# Side-chain replacements in a nanobody against an NlpC/P60 family protein

Target, a bacterial NlpC/P60 family protein: MSEFGAYIGIPWQEGAAGPDAYDCMSFVAEVQRRHFGIVMPRITIPDYDDVRQLVRLINGHAENEHWQMVAAPRHGDIVFIRHPAHYGVWLDVDGGGVLHCSRWAGVVFNSDSSWHTSGFGRKQYLRHRSRA

Starting nanobody, numbered sequentially along the chain: QVQLVESGGGLAKPGGSLRLSCVATGTSIRLYTTGWYRQAPGKDRELVAEIYPLGNTYYADSVKGRFTISRDDAKNAVYLQMSDLKSEDTAVYYCNIFGGYSRRSITRGYNYWGQGTRVTVSS

Co-folded model of the target and the binder:
Amino acid sequence: MSEFGAYIGIPWQEGAAGPDAYDCMSFVAEVQRRHFGIVMPRITIPDYDDVRQLVRLINGHAENEHWQMVAAPRHGDIVFIRHPAHYGVWLDVDGGGVLHCSRWAGVVFNSDSSWHTSGFGRKQYLRHRSRA
Amino acid sequence: QVQLVESGGGLAKPGGSLRLSCVATGTSIRLYTTGWYRQAPGKDRELVAEIYPLGNTYYADSVKGRFTISRDDAKNAVYLQMSDLKSEDTAVYYCNIFGGYSRRSITRGYNYWGQGTRVTVSS
């Protein structure tokens, strides 16, 4: 059993930071800290429906001196999606896919092979420079 | 069956110390992320400290420098040494085991909680 399976089914809640609920960004921060030893800056989301602000906040923290965009995913990479604006973690489990906390389903794993049916758009991948 | 039993809570004065213990049965805590969480009345449960299988640790900012987590593999126990206690440390403290096994597929993992031990810090 994967160490990540314990997250499946934890609900989404606006502004939650664990352990009983997460939002999409706080979930990614938890996974990075716990499993990859990376402490991410806290990001406060004033309005989860303001897509431009969410993208700006994520971009301000995602691609920077600590994170770089990569063409192909590797275990522990951050997955950024613009449409709808969303964050997840790429895992090399079950043939590859995204572990994420969606506002409708809580924490789920979606395989890469079925990603096009998920309702989320094209994935962009970010790798921590300490892992490059 | 995994069971976690916390002990060591009680009443303390500001500036005082307490040592919490969590003894696990049914599994080896060395294999998992283990840690302490706390919940004050009317608040969400929050992380206090964690210790990872390799022995490295993490602390919430609110307790850094005051609290120390440790693990005794022979006794299958995790401890929280609390020093310089403050009234805001008043809470029920929970032991947690989190994680999975060695297999590389996404399945349901382990997320076990103890019953909690109460810590009250008051003048």

All structures here were predicted, and each outcome came from comparing computed interfaces rather than from measurement.

Trial 1. Y58->K + I106->L scored far below the starting design. Binder Y58, in CDR2, had packed against target R33. Binder I106, in CDR3, had rested on target F4, V93 and F109 while its backbone hydrogen-bonded to D94. The variant could not be placed reliably on the target, so its contacts were unknown. Lysine may have brought an unwelcome positive charge beside R33, and leucine may have fitted the hydrophobic patch less well, but the two effects could not be separated.

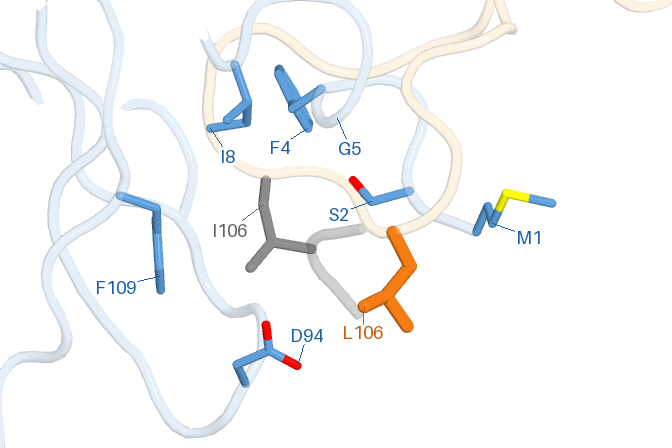
I106->L laid onto the earlier pose near target F4, I8, D94 and F109, with the old side chain gray, the new one orange and target residues blue. These views use one predicted model apiece and draw its polar contacts as dashes; a bond that most other predictions lack is treated as absent in the text.

Trial 2. Y101->L + S105->R, both in CDR3, was predicted to be advantageous. Binder Y101 had packed on target M1, whereas L101 made a backbone-to-backbone hydrogen bond with S2. Binder S105 had grazed target S2 and D94, and R105 only grazed V93 and D94, without a salt bridge. Nearby, binder R104 gained a main-chain hydrogen bond with target D94, and I106 gained packing on I8. The benefit seemed to come from a better-seated loop, though neither replacement could be credited alone. Both were carried forward.

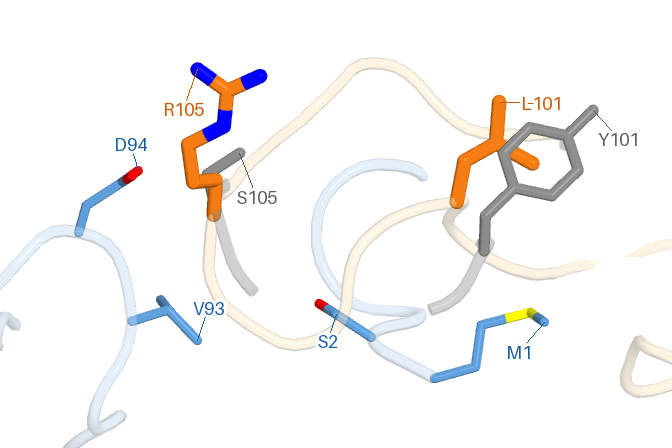
Y101->L + S105->R with target M1, S2, V93 and D94.

Trial 3. G99->R + I106->M scored far below the best design so far. Binder G99, in CDR3, had lain lightly against target S2, E3 and A6, and I106 had packed on I8, V93 and F109. No dependable pose emerged for the variant. Arginine might have paired with target E3, but it needs much more room than glycine, and flexible methionine may have been a poor substitute for compact isoleucine. Either could have caused the loss.

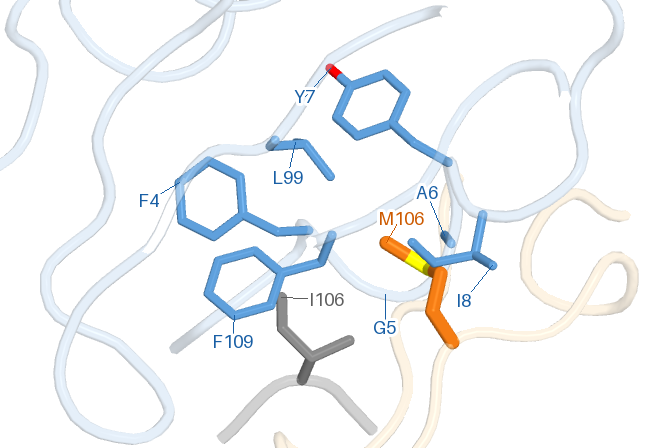
I106->M laid onto the earlier pose among target F4, G5, I8 and F109.

Trial 4. I106->L, this time alone, was predicted to be damaging. Leucine kept the packing on target I8, V93 and F109 and the backbone hydrogen bond to D94, and it also reached F4 and G5. Touching more of the target therefore did not make a better design. Isoleucine branches nearer the backbone than leucine or methionine, which may have suited the shape of the patch or steadied the loop. I106 was retained.

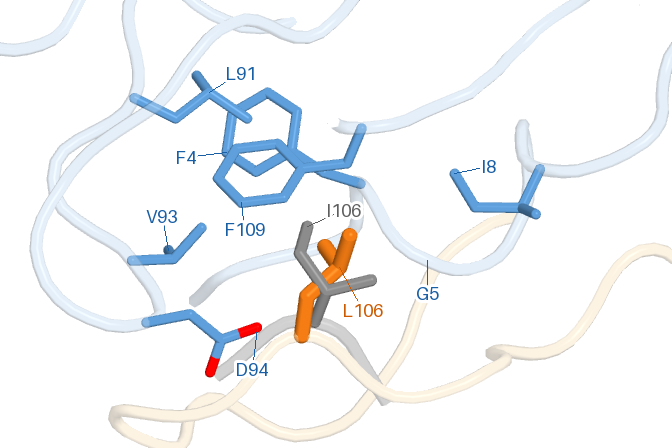
I106->L with target F4, G5, I8, L91, V93, D94 and F109.

Trial 5. L31->S + R104->G scored below the best design so far. Binder position 31, in CDR1, had no persistent contact with the target as either leucine or serine. In CDR3, G104 kept the main-chain hydrogen bond that R104 had made with target D94. The contacts thus did not explain the decline. Glycine may have loosened the loop, or the lost arginine may have helped through longer-range attraction to the acidic D94.

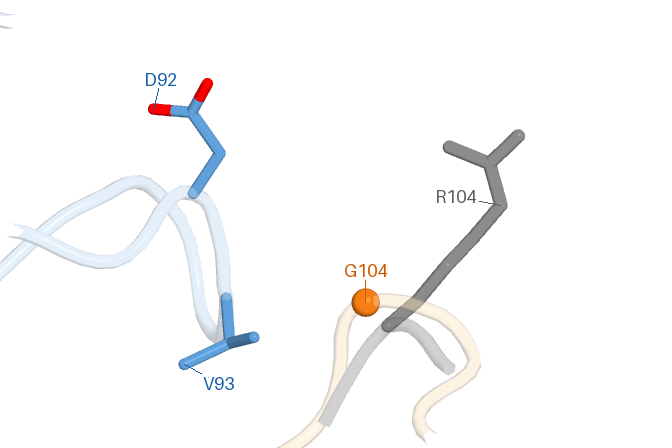
R104->G beside target D92 and V93.

Trial 6. N111->H was predicted to be severely damaging. Binder N111, near the end of CDR3, had only brushed target A6 and I10, yet with histidine the complex no longer had a trustworthy pose. Such light contacts hardly accounted for so large an effect. One possibility was that the bulkier ring disturbed the base of the loop.

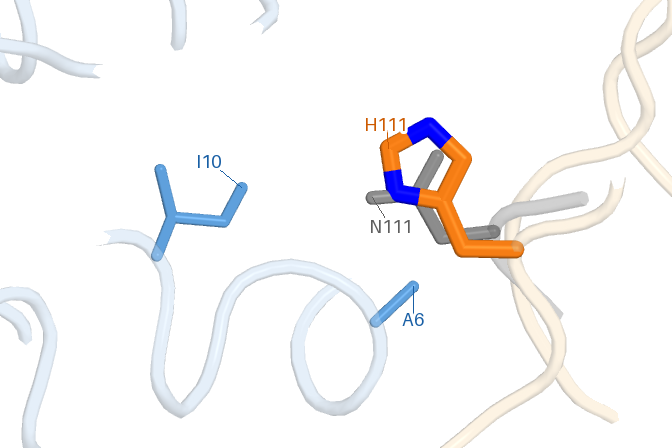
N111->H near target A6 and I10.

Trial 7. Y110->G also scored far below the best design so far. Binder Y110, in CDR3, had made only marginal contact with target A6, and the glycine variant had no reliable placement. Little direct packing was at stake, so the cause probably lay within the binder. Glycine allows backbone conformations that other residues resist, and it may have left CDR3 too mobile.

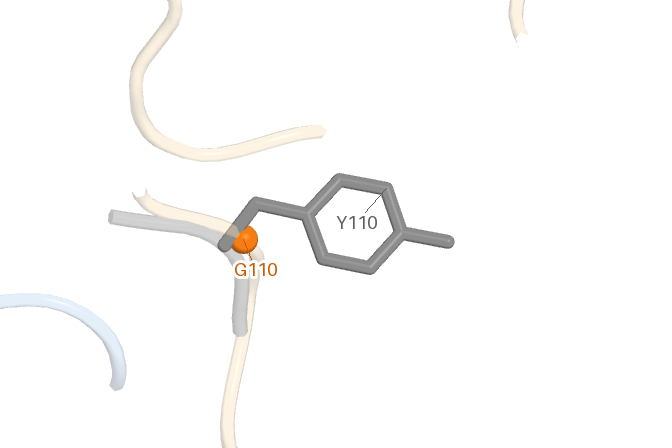
Y110->G, with no target residue close enough to be drawn.

Trial 8. For G99->F + G100->N, the prediction was heavy damage. Binder G99 had skimmed target S2, E3 and A6, while G100 had formed a backbone-to-backbone hydrogen bond with S2. The variant's position on the target was uncertain. These adjacent CDR3 glycines ran close to the start of the target chain, where added side chains could plausibly have blocked the approach of the two backbones. This agreed with trial 3, although neither trial isolated G99.

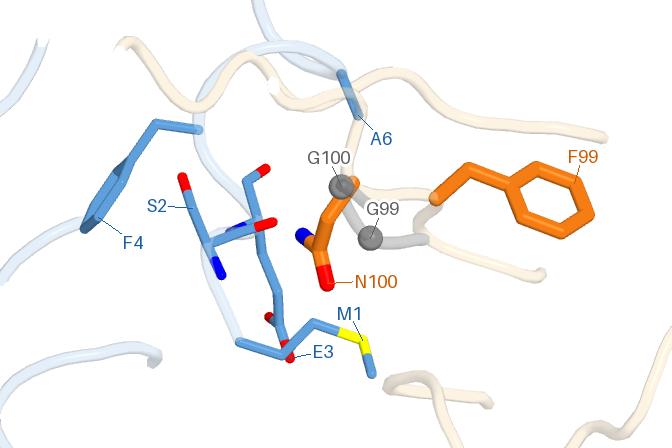
G99->F + G100->N laid onto the earlier pose beside target M1, S2, E3, F4 and A6.

Trial 9. G100->F + T107->S scored far below the best design so far. Binder G100 had bonded through its main chain to target S2, and T107, also in CDR3, had lightly touched G5 and A6 in a target helix. No convincing complex was predicted. Crowding by the phenyl ring seemed the likelier cause, since serine removed only a methyl group, but a contribution from T107->S could not be excluded.

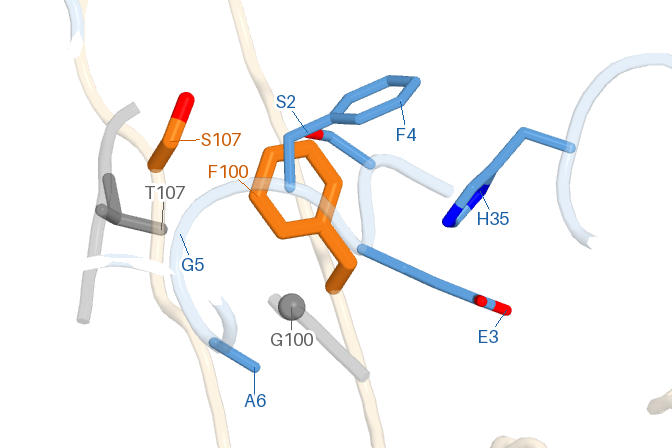
G100->F + T107->S laid onto the earlier pose near target S2, E3, F4, G5, A6 and H35.

Trial 10. L101->I was predicted to be damaging. The backbone hydrogen bond between binder L101 and target S2 disappeared, leaving isoleucine in only glancing contact with S2 and E3. Both tyrosine and isoleucine had now lacked the bond seen with leucine. A side chain can influence a main-chain bond by shaping the loop, and isoleucine's early branch may have hindered the geometry needed here. The preference was the reverse of that at position 106, and L101 stayed.

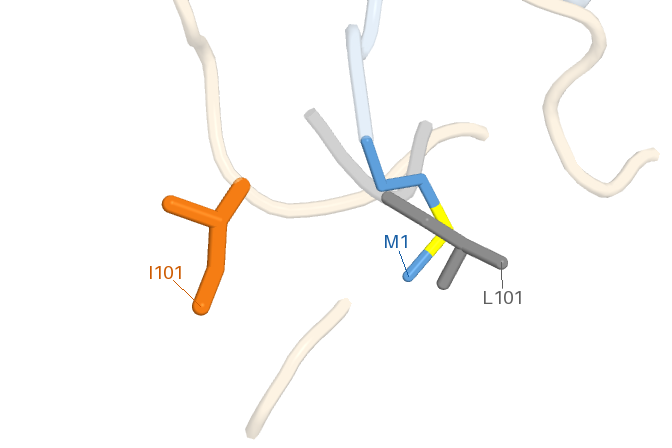
L101->I beside target M1, with the old binder laid onto the new pose.

Trial 11. T33->I scored above the best design so far. Binder T33, in CDR1, had no lasting contact with the target, whereas I33 lightly touched R34 and H35 in a target helix. Isoleucine keeps threonine's branched shape but trades the hydroxyl for a longer nonpolar arm. That arm may have filled space beside the hydrocarbon portion of target R34. This replacement was made alone, so the gain could be assigned to it, and it was carried forward.

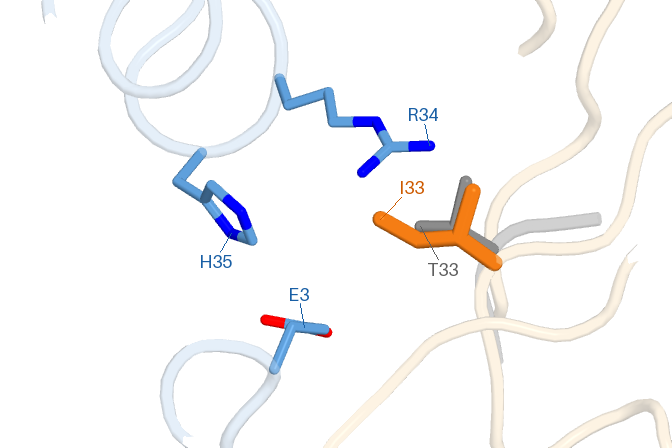
T33->I with target E3, R34 and H35.

Trial 12. Y52->E + R108->K was predicted to be very damaging. Binder Y52, in CDR2, had hydrogen-bonded to target R33 and packed on R34, while R108, in CDR3, had just reached G5. The variant found no secure pose. Glutamate might seem a natural partner for arginines, but binder E50 already formed salt bridges with both. Another acid may have added little while giving up the ring's packing surface, though the lysine could also have contributed.

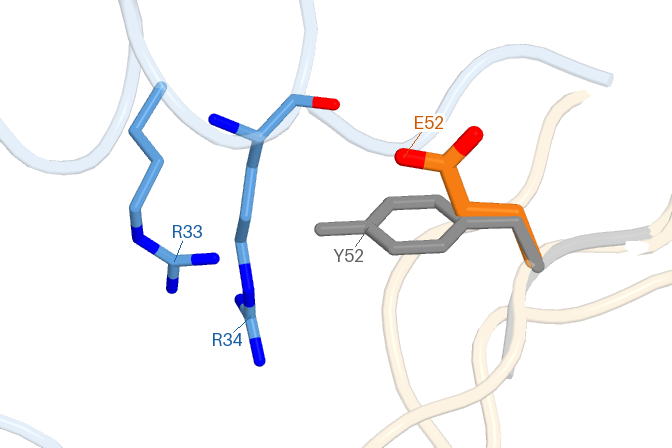
Y52->E laid onto the earlier pose next to target R33 and R34.

Trial 13. G100->F + R105->V scored far below the best design so far. In that design, binder G100 lay lightly against target M1, S2 and E3, and R105 packed on D94. The variant's contacts could not be established. Valine would have removed the reach and positive charge of R105. However, phenylalanine at 100 had now accompanied a large loss with different partners, which strengthened the inference that this position had little spare room.

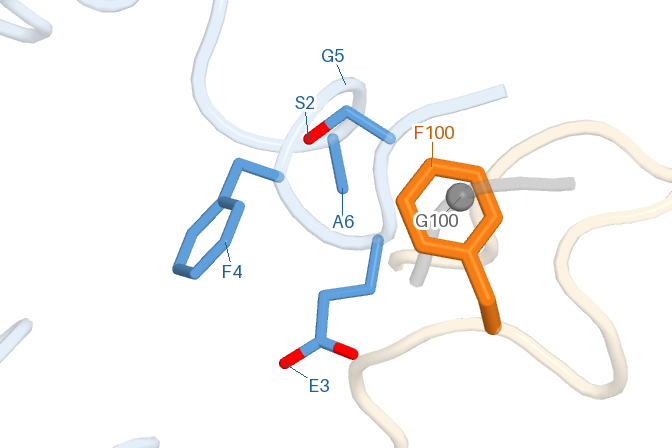
G100->F near target S2, E3, F4, G5 and A6.

Trial 14. R103->S + Y110->A, both in CDR3, was predicted to be advantageous. Binder R103 had packed on target M1, whereas S103 merely brushed V93. A110 lightly touched target M1 and A6, where tyrosine had grazed A6. The clearer gains were elsewhere: binder L101 made backbone-to-backbone hydrogen bonds with target M1 and E3, and the backbone of R105 bonded to S2. Smaller side chains may have let the loop settle along the target's first residues, though neither replacement was isolated. The ring at 110 was dispensable in this setting, consistent with glycine's flexibility having been the trouble in trial 7. Both replacements were kept.

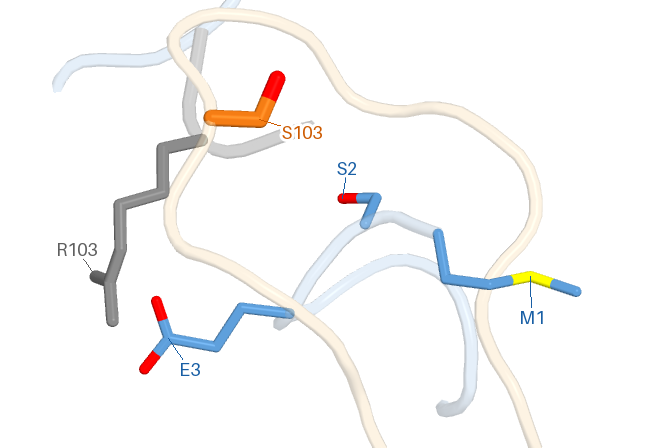
R103->S with target M1, S2 and E3.

Trial 15. R105->Q scored below the best design so far. The hydrogen bond from the backbone of binder R105 to target S2 was lost, and glutamine only skimmed S2, V93 and D94. Binder T107 gained a hydrogen bond to the backbone of target S2, but this evidently did not compensate. Arginine's length or its charge near target D94 may have helped position the loop, a reading that also fitted the serine and valine variants. R105 was retained.

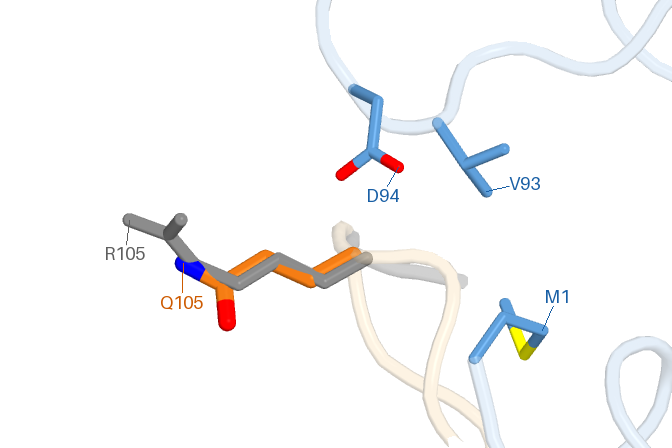
R105->Q with target M1, V93 and D94.

The best design overall came from trial 14 and carried T33->I + Y101->L + R103->S + S105->R + Y110->A. It scored far above the starting design, and its interface was predicted with confidence.

Final nanobody: QVQLVESGGGLAKPGGSLRLSCVATGTSIRLYITGWYRQAPGKDRELVAEIYPLGNTYYADSVKGRFTISRDDAKNAVYLQMSDLKSEDTAVYYCNIFGGLSSRRITRGANYWGQGTRVTVSS

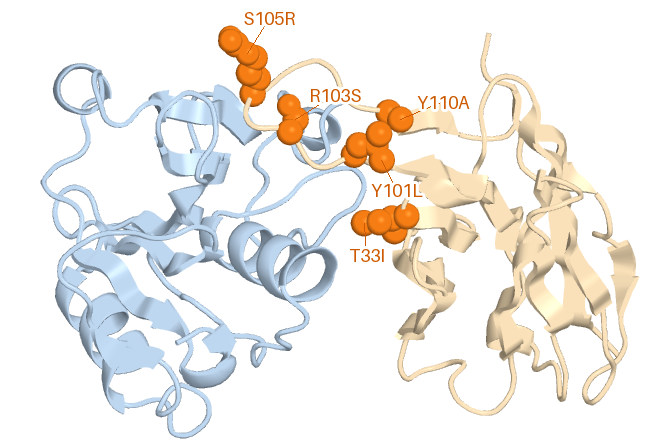
The whole final complex, with the target pale blue, the binder pale orange and the side chains that differ from the start as orange spheres.

The predictions favored a binder that met target R33 and R34 with both charge and packing: acidic E50 for salt bridges, aromatic Y37, Y52, Y58 and F98 alongside, and nonpolar I33 against R34. In the framework, binder Y37 and W113 covered target P19, and R45 paired with D20, while F98 of CDR3 also packed on target A6 and Y7. Of these binder positions, Y37, R45, E50, F98 and W113 were never varied, so their importance rested on modelled contacts alone.

In CDR3, the predictions favored isoleucine at 106 on the hydrophobic patch of target F4, I8, V93 and F109, and a backbone able to hydrogen-bond with target M1, S2, E3 and D94. That arrangement went with glycines at 99 and 100, leucine at 101, arginines at 104 and 105, asparagine at 111, and the small pair S103 and A110. Replacements best avoided were glycine at 110, histidine at 111, glutamine at 105, and interchanging leucine and isoleucine at 101 or 106. On the weaker evidence of paired replacements, the predictions also argued against bulk at 99 or 100 and against trading the tyrosines at 52 and 58 for charged residues.